The target is a bacterial cupin type-2 domain-containing protein.

Target sequence: MPKLDLTEIPWRGGSAYPGKLAEAVAGRSSQRLGDAGGLTQYGVNLVRLEPGGLSSLRHYHMEQDEFLIVVSGSCTLIDDDGAHEMQPGDCASFPAGDANGHHLKNNTEAPATFLVVGTRTETETAYYSDLDMMVTDDADGFSFTRKDGSPLTADQIGDD

Starting minibinder sequence: NNYEEDVKELKKELEELMEEFLTSPKFSPYREIVKEVMEAVDNGRFKPEEERKLRQRFREKSGDDPEAQEFMKRLFRAARALYNLEKEQFF

All structures and binding outcomes here are computed predictions, not measurements.

## Round 1

Binder Tyr3 rests on target Gly14, Ser15 and Ala16, while Lys87 meets target Asp137 and Phe142. After Tyr3 to Lys and Lys87 to Asn, how does binding compare with the starting template?

It is predicted to be worse, with no reliable pose. Losing the ring or the salt bridge to Asp137 could be responsible.

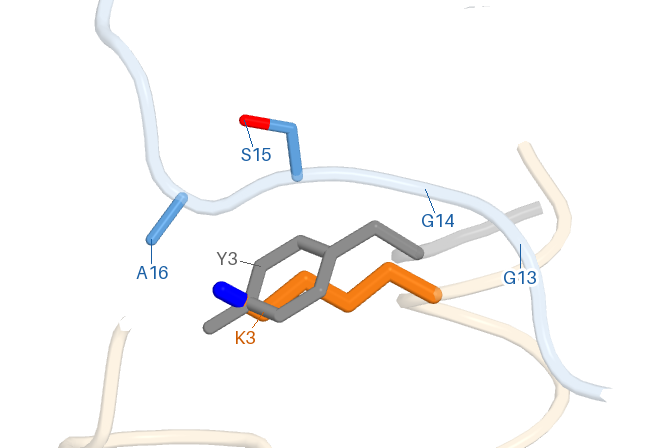
Tyr3 to Lys, with the old side chain gray, the new one orange and target Gly13 through Ala16 blue. Here and below, any dashes link polar atoms that lie close in one sampled model; the text follows the consensus of the predictions, so the two can differ.

## Round 2

Binder Asp6 forms a salt bridge with target Arg12. Does Asp6 to Asn make the binder less sticky?

No, it is predicted to be stickier and becomes the template. Asn6 still lies against Arg12 and hydrogen-bonds to the target's Gly13 backbone, probably because an amide can donate a hydrogen bond where a carboxylate cannot.

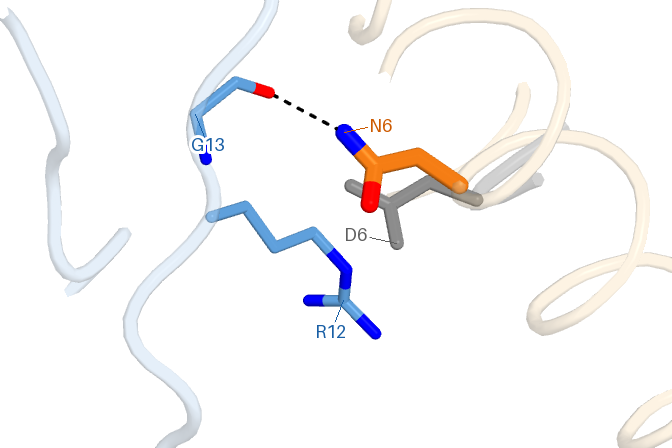
Asp6 to Asn, with target Arg12 and Gly13.

## Round 3

Binder Asn1 and Arg77 hydrogen-bond to the target backbone at Ser15 and Ala36, respectively. Do Asn1 to Met and Arg77 to Ala improve the binder?

It appears not: predicted binding is far worse. No dependable pose emerges, perhaps because neither new side chain can supply those bonds.

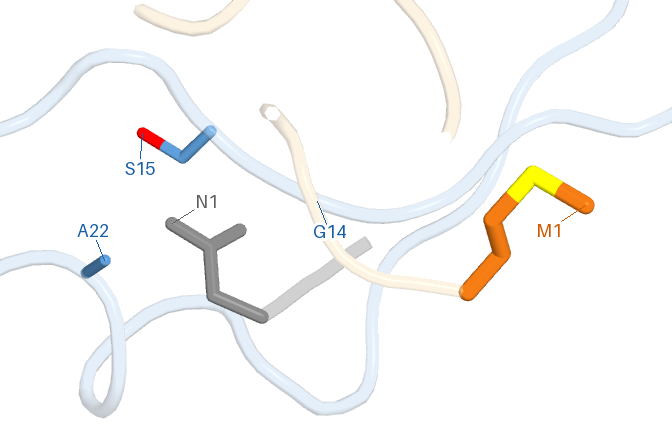
Asn1 to Met, overlaid on the earlier pose, with target Gly14, Ser15 and Ala22.

## Round 4

Binder Glu49 sits near target Glu122, and the terminal Phe91 touches target Asn45, Val116 and Gly118. Will Glu49 to Ser and Phe91 to Val let the binder engage more strongly?

Yes, in the prediction, and both edits are kept. Ser49 hydrogen-bonds to Glu122. Val91 nestles against target Leu68, Phe94, Leu104, Phe114 and Val116, its backbone bonding to target Ser55, Ser56 and Glu66. Relieved charge repulsion and a better pocket fit may both contribute.

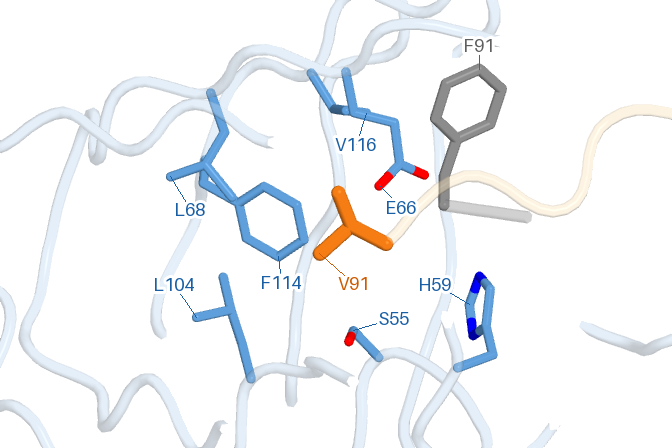
Phe91 to Val, with target Ser55, Glu66, Leu68 and Phe114.

## Round 5

Binder Asn2 grazes target Gly13 and Gly14, and Pro48 lies along target Arg120 through Glu122. Asn84 meets target Arg32 and Arg120, and Phe90 meets target Val116 and Gly118. True or false: Asn2 to Gly, Pro48 to Arg, Asn84 to Glu and Phe90 to His would cost binding.

True, and the predicted loss is large. With four edits and no trustworthy pose, the cause remains open.

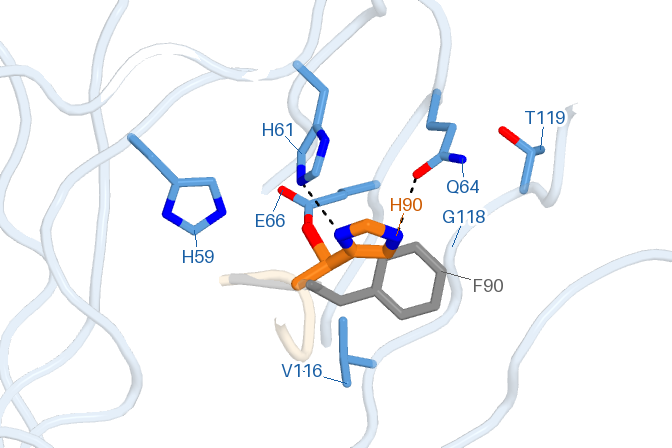
Phe90 to His, with target His61, Glu66, Val116 and Gly118.

## Round 6

Binder Asn2 and Pro48 sit as before, Tyr83 skims target Asp137, and Gln89 contacts target His59, His61 and Phe142. How does binding compare after Asn2 to Ser, Pro48 to Tyr, Tyr83 to Asn and Gln89 to Ile?

It is modelled as worse than the template's. Ser2 bonds to target Gly13 and Gly14, and Tyr48 to target Arg120, but Asn83 has no stable contact and Ile89 merely rests on His59. Losing position 89's backbone hydrogen bonds to the histidines may outweigh the gains.

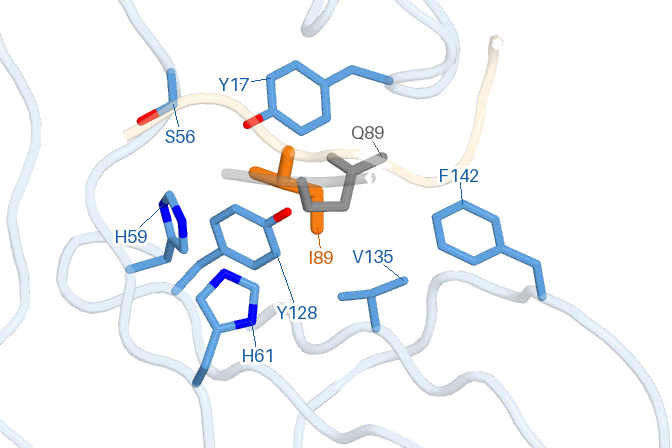
Gln89 to Ile, with target His59, His61 and Phe142.

## Round 7

Binder Asn2 only brushes target Gly13 and Gly14, as Ala81 does target Asp35. Is the binder less sticky with Asn2 to Glu and Ala81 to Arg?

Yes, it is predicted to be less sticky. Glu2 bonds to the Gly13 backbone and Arg81 reaches Asp35, but the arginine also approaches target Arg12, suggesting repulsion.

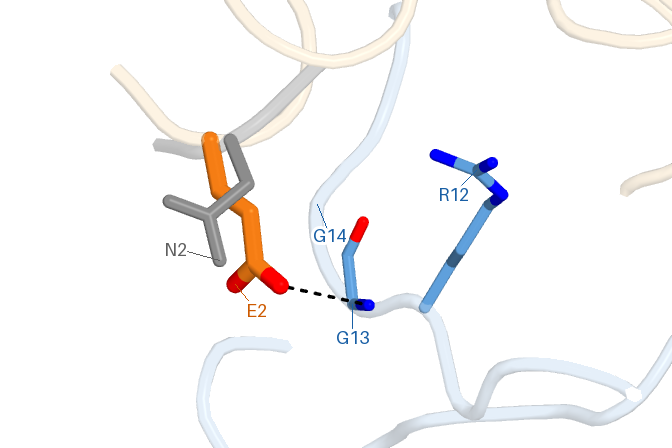
Asn2 to Glu, with target Arg12, Gly13 and Gly14.

## Round 8

Binder Tyr3 covers target Gly14 through Ala16, and Ser49 hydrogen-bonds to target Glu122. Is the binder improved by Tyr3 to Phe and Ser49 to Pro?

Apparently not, as computed binding worsens. Phe3 retains Ser15 and Ala16, but Pro49 makes no lasting contact. Proline has neither a hydroxyl nor a backbone NH, which plausibly explains the lost bonds.

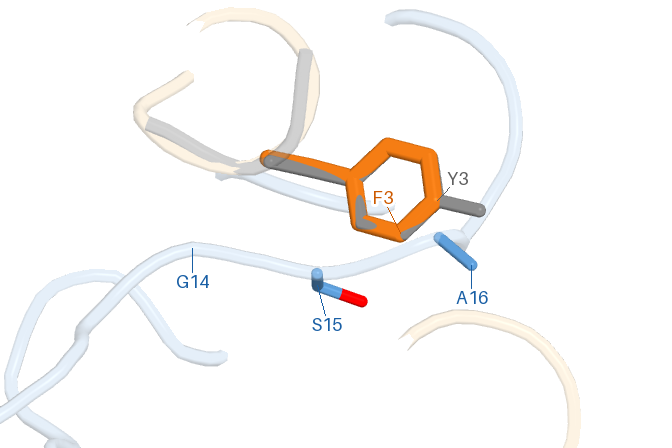
Tyr3 to Phe, with target Gly14, Ser15 and Ala16.

## Round 9

Binder Arg80 touches target Thr40 near target Arg120, while Ala81 hardly reaches target Asp35. Will Arg80 to Leu and Ala81 to Thr strengthen engagement?

Yes, predicted binding is stronger, and both join the template. Leu80 keeps the Thr40 contact without placing like charges together, and Thr81 hydrogen-bonds to Asp35. Either could account for the gain.

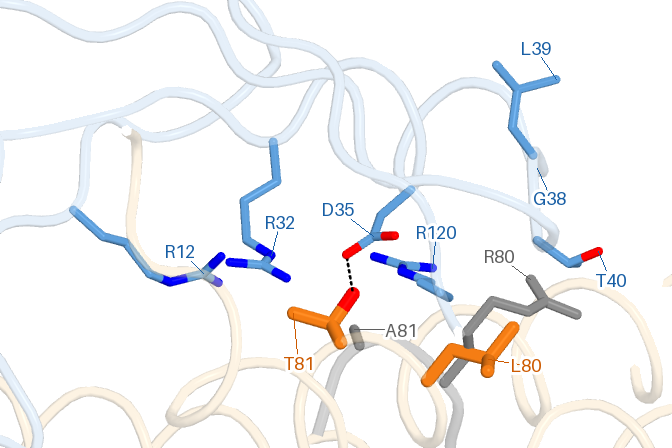
Arg80 to Leu and Ala81 to Thr, with target Asp35, Thr40 and Arg120.

## Round 10

Binder Asn2 skims target Gly13, Ser49 bonds to target Glu122, Arg77 bonds to target Ala36, and Glu86 touches target Phe142. True or false: Asn2 to His, Ser49 to Ile, Arg77 to Ile and Glu86 to Leu would cost binding.

True, modelled binding falls sharply. His2 and Leu86 lie against Gly13 and Phe142, but both isoleucines make only glancing contact. Their side chains cannot hydrogen-bond, a likely source of the loss.

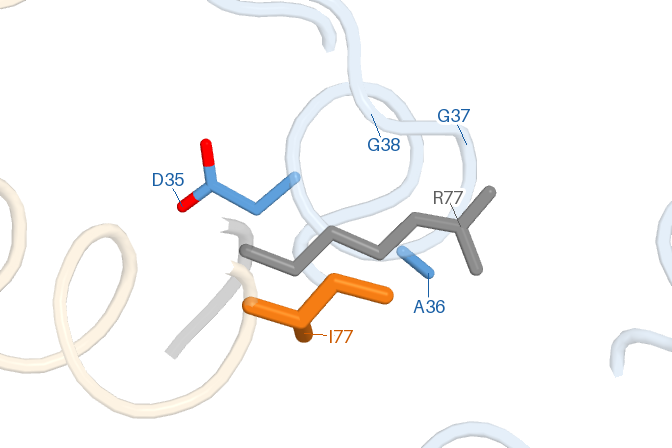
Arg77 to Ile, with target Asp35 through Gly38.

## Round 11

Binder Thr81 bonds to target Asp35, and Val91 occupies the pocket lined by target Leu68, Phe94 and Val116. How do Thr81 to Lys and Val91 to Ala compare with the template?

The variant is predicted to bind far worse and cannot be placed reliably. Alanine may underfill the pocket, and lysine may be repelled by target Arg12.

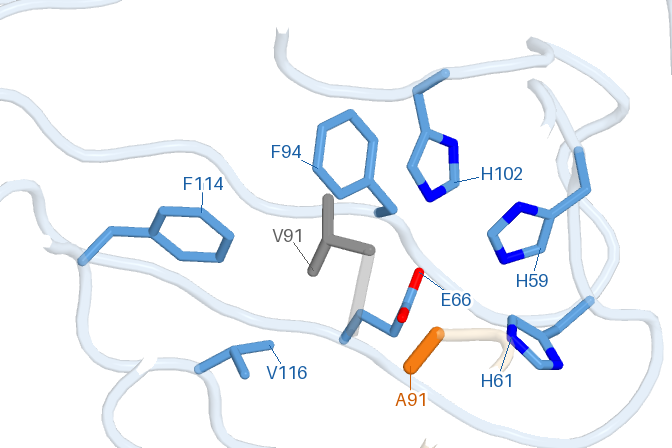
Val91 to Ala, with target Glu66, Phe94 and Val116.

## Round 12

Binder Pro48 rests on target Arg120 through Glu122, while Glu51 grazes target Thr40. Do Pro48 to Val and Glu51 to Ile reduce stickiness?

Yes, greatly, according to the prediction. Both new residues settle against Thr40, and binder Lys47 loses its bonds to target Glu122, Asp137 and Asp138. Proline's rigidity may be what positions this segment.

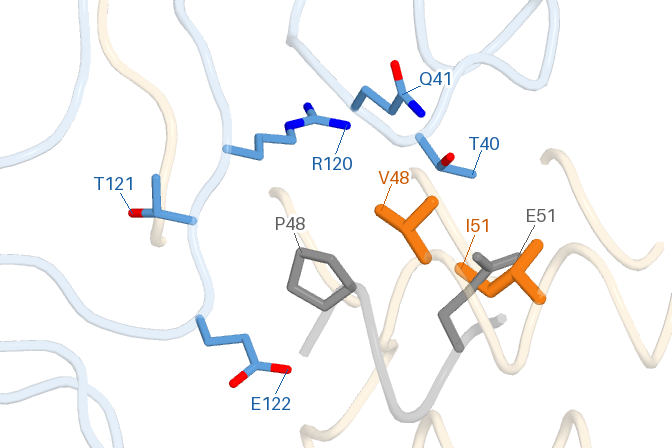
Pro48 to Val and Glu51 to Ile, with target Thr40, Gln41 and Glu122.

## Round 13

Binder Asn1 hydrogen-bonds to the target's Ser15 backbone. Is Asn1 to Phe an improvement?

It appears not, since predicted binding weakens. Phe1 makes a backbone-to-backbone bond with target Gly14, seemingly a poor substitute for the amide's bond.

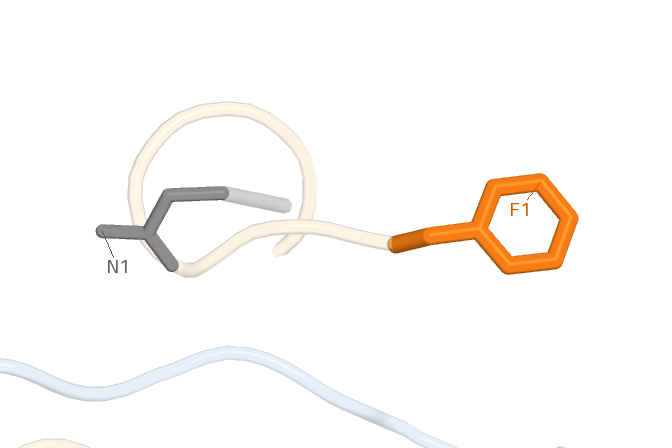
Asn1 to Phe, with the old binder overlaid on the new pose and no target residue near enough to draw.

## Round 14

Binder Tyr3 leans on target Ser15 and Ala16. Will Tyr3 to Ser let the binder engage more strongly?

No, it is expected to engage less strongly. Ser3 touches only Ser15, and binder Asn1 loses its hydrogen bond, suggesting that the ring helps seat the binder's N-terminus.

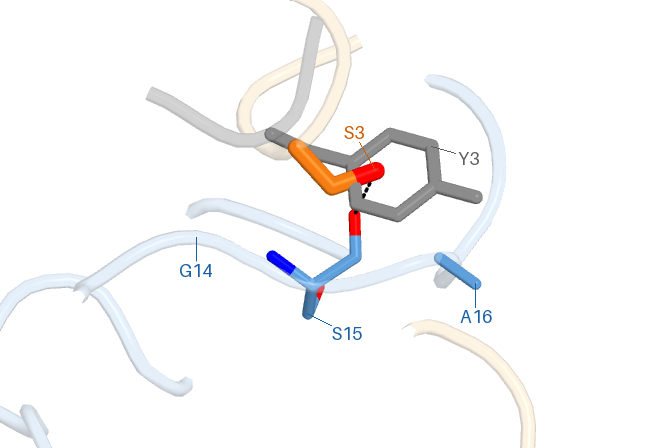
Tyr3 to Ser, with target Gly14, Ser15 and Ala16.

## Round 15

Binder Asn1 bonds to target Ser15, Asn2 skims target Gly13, and Lys87 pairs with target Asp137. Phe90 now touches target Arg28, Ser30, Asn45 and Val47. True or false: Asn1 to Met, Asn2 to Thr, Lys87 to Arg and Phe90 to Arg would cost binding.

False, predicted binding is about the same, and the template stands. Arg87 keeps the salt bridge and Arg90 adds one to target Glu66, while Met1 and Thr2 scarcely reach the target. Gains and losses may cancel.

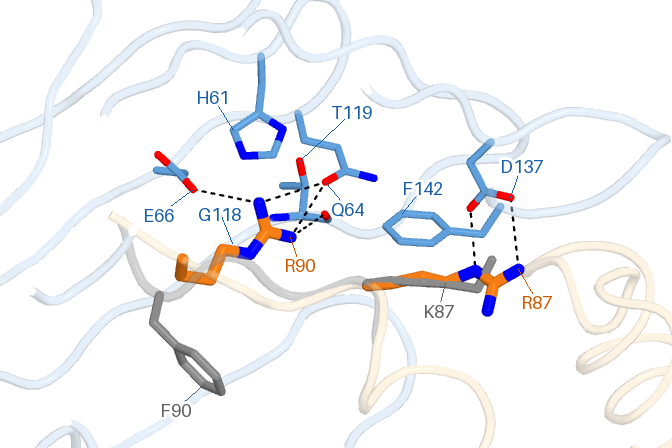
Phe90 to Arg and Lys87 to Arg, with target Glu66, Asp137 and Phe142.

## Round 16

Binder Asn1 holds the target's Ser15 backbone, and Tyr83 brushes target Asp137. How does binding compare after Asn1 to Phe and Tyr83 to Gly?

It is computed to be worse. Phe1 makes only faint contact and Gly83 none that persists. The phenylalanine is already unfavorable alone, and glycine may also loosen its helix.

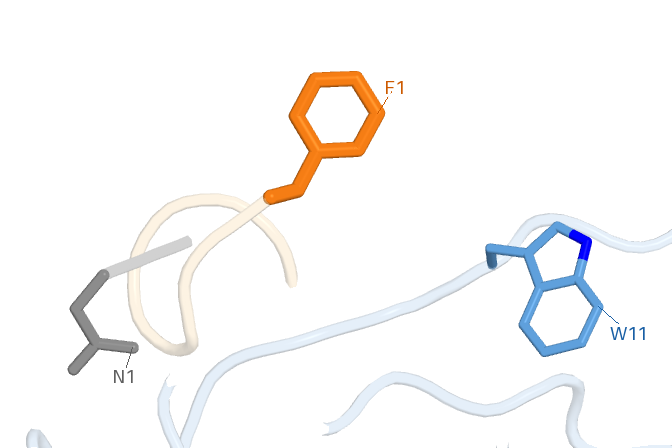
Asn1 to Phe, with the old binder overlaid on the new pose, beside target Trp11.

## Round 17

Binder Leu85 grazes target Arg32, Glu86 touches target Phe142, Lys87 pairs with target Asp137, and Phe90 lies by target Arg28 and Val47. Do Leu85 to Met, Glu86 to Gln, Lys87 to Arg and Phe90 to Arg make the binder less sticky?

No, it is predicted to be stickier, and all four are kept. The first three largely preserve their contacts. Arg90 forms a salt bridge with target Glu66 and hydrogen-bonds to target His61, Gln64 and Thr119. Unlike in round 15, Asn1 remains, which may let this network pay off, although no edit is isolated.

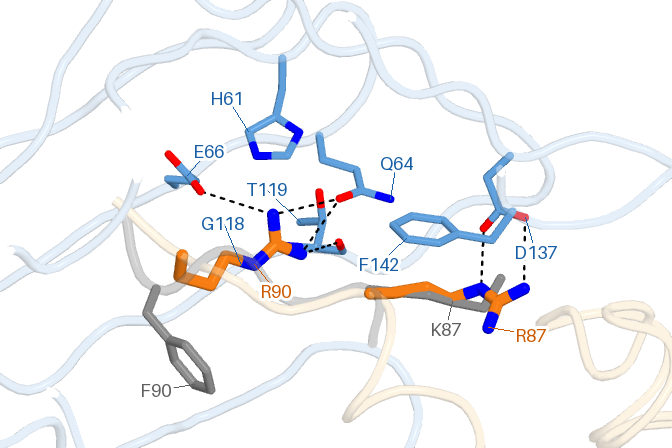
Phe90 to Arg and Lys87 to Arg, with target His61, Gln64, Glu66 and Asp137.

## Round 18

Binder Glu51 skims target Thr40, while Glu88 pairs with target Arg32 and Arg120 and bonds to target Asn45. Do Glu51 to Asn and Glu88 to Phe improve the binder?

It appears not, as modelled binding worsens. Asn51 stays marginal, and Phe88 lies instead against target His61, Val135 and Phe142. That packing probably cannot repay two lost salt bridges.

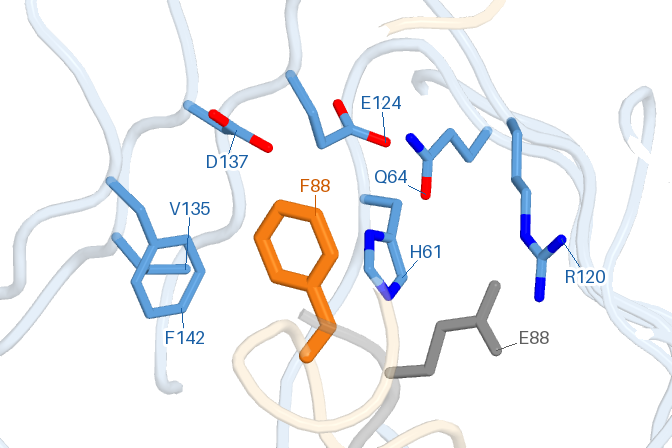
Glu88 to Phe, with target His61, Arg120, Val135 and Phe142.

## What the target wants

The best design comes from round 17 and is predicted to bind far better than the start.

Its sequence: NNYEENVKELKKELEELMEEFLTSPKFSPYREIVKEVMEAVDNGRFKPSEERKLRQRFREKSGDDPEAQEFMKRLFRAALTLYNMQREQRV

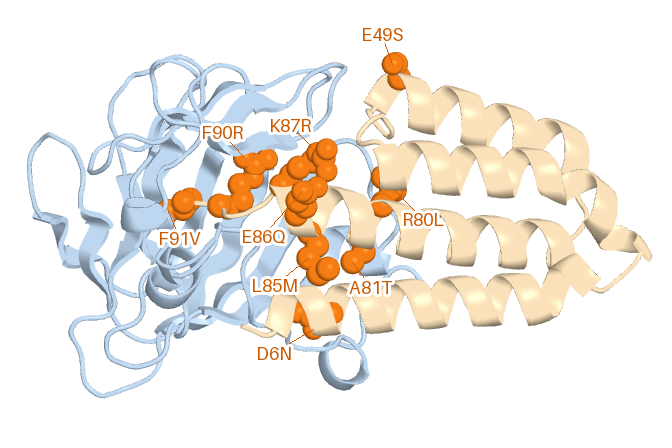
The final complex, with the target pale blue, the binder pale orange and side chains changed from the start as orange spheres.

At the binder's tail, the predictions favor a positive residue at 87 for target Asp137, glutamate at 88 for target Arg32 and Arg120, arginine at 90 for target Glu66, and a compact valine at 91 for the hydrophobic pocket.

Elsewhere on the binder, they favor asparagines at 1 and 6 and tyrosine at 3 along the target's Arg12 to Ala16 loop, with proline at 48 and serine at 49 beside target Glu122. Near target Asp35, Ala36 and Thr40, they prefer arginine at 77, neutral leucine at 80 and threonine at 81.

They disfavor placing like charges together, shrinking binder Tyr3 or Val91, and exchanging hydrogen-bonding side chains for hydrophobic ones. Most of these preferences rest on combined edits, and only those at positions 1, 3 and 6 are tested singly.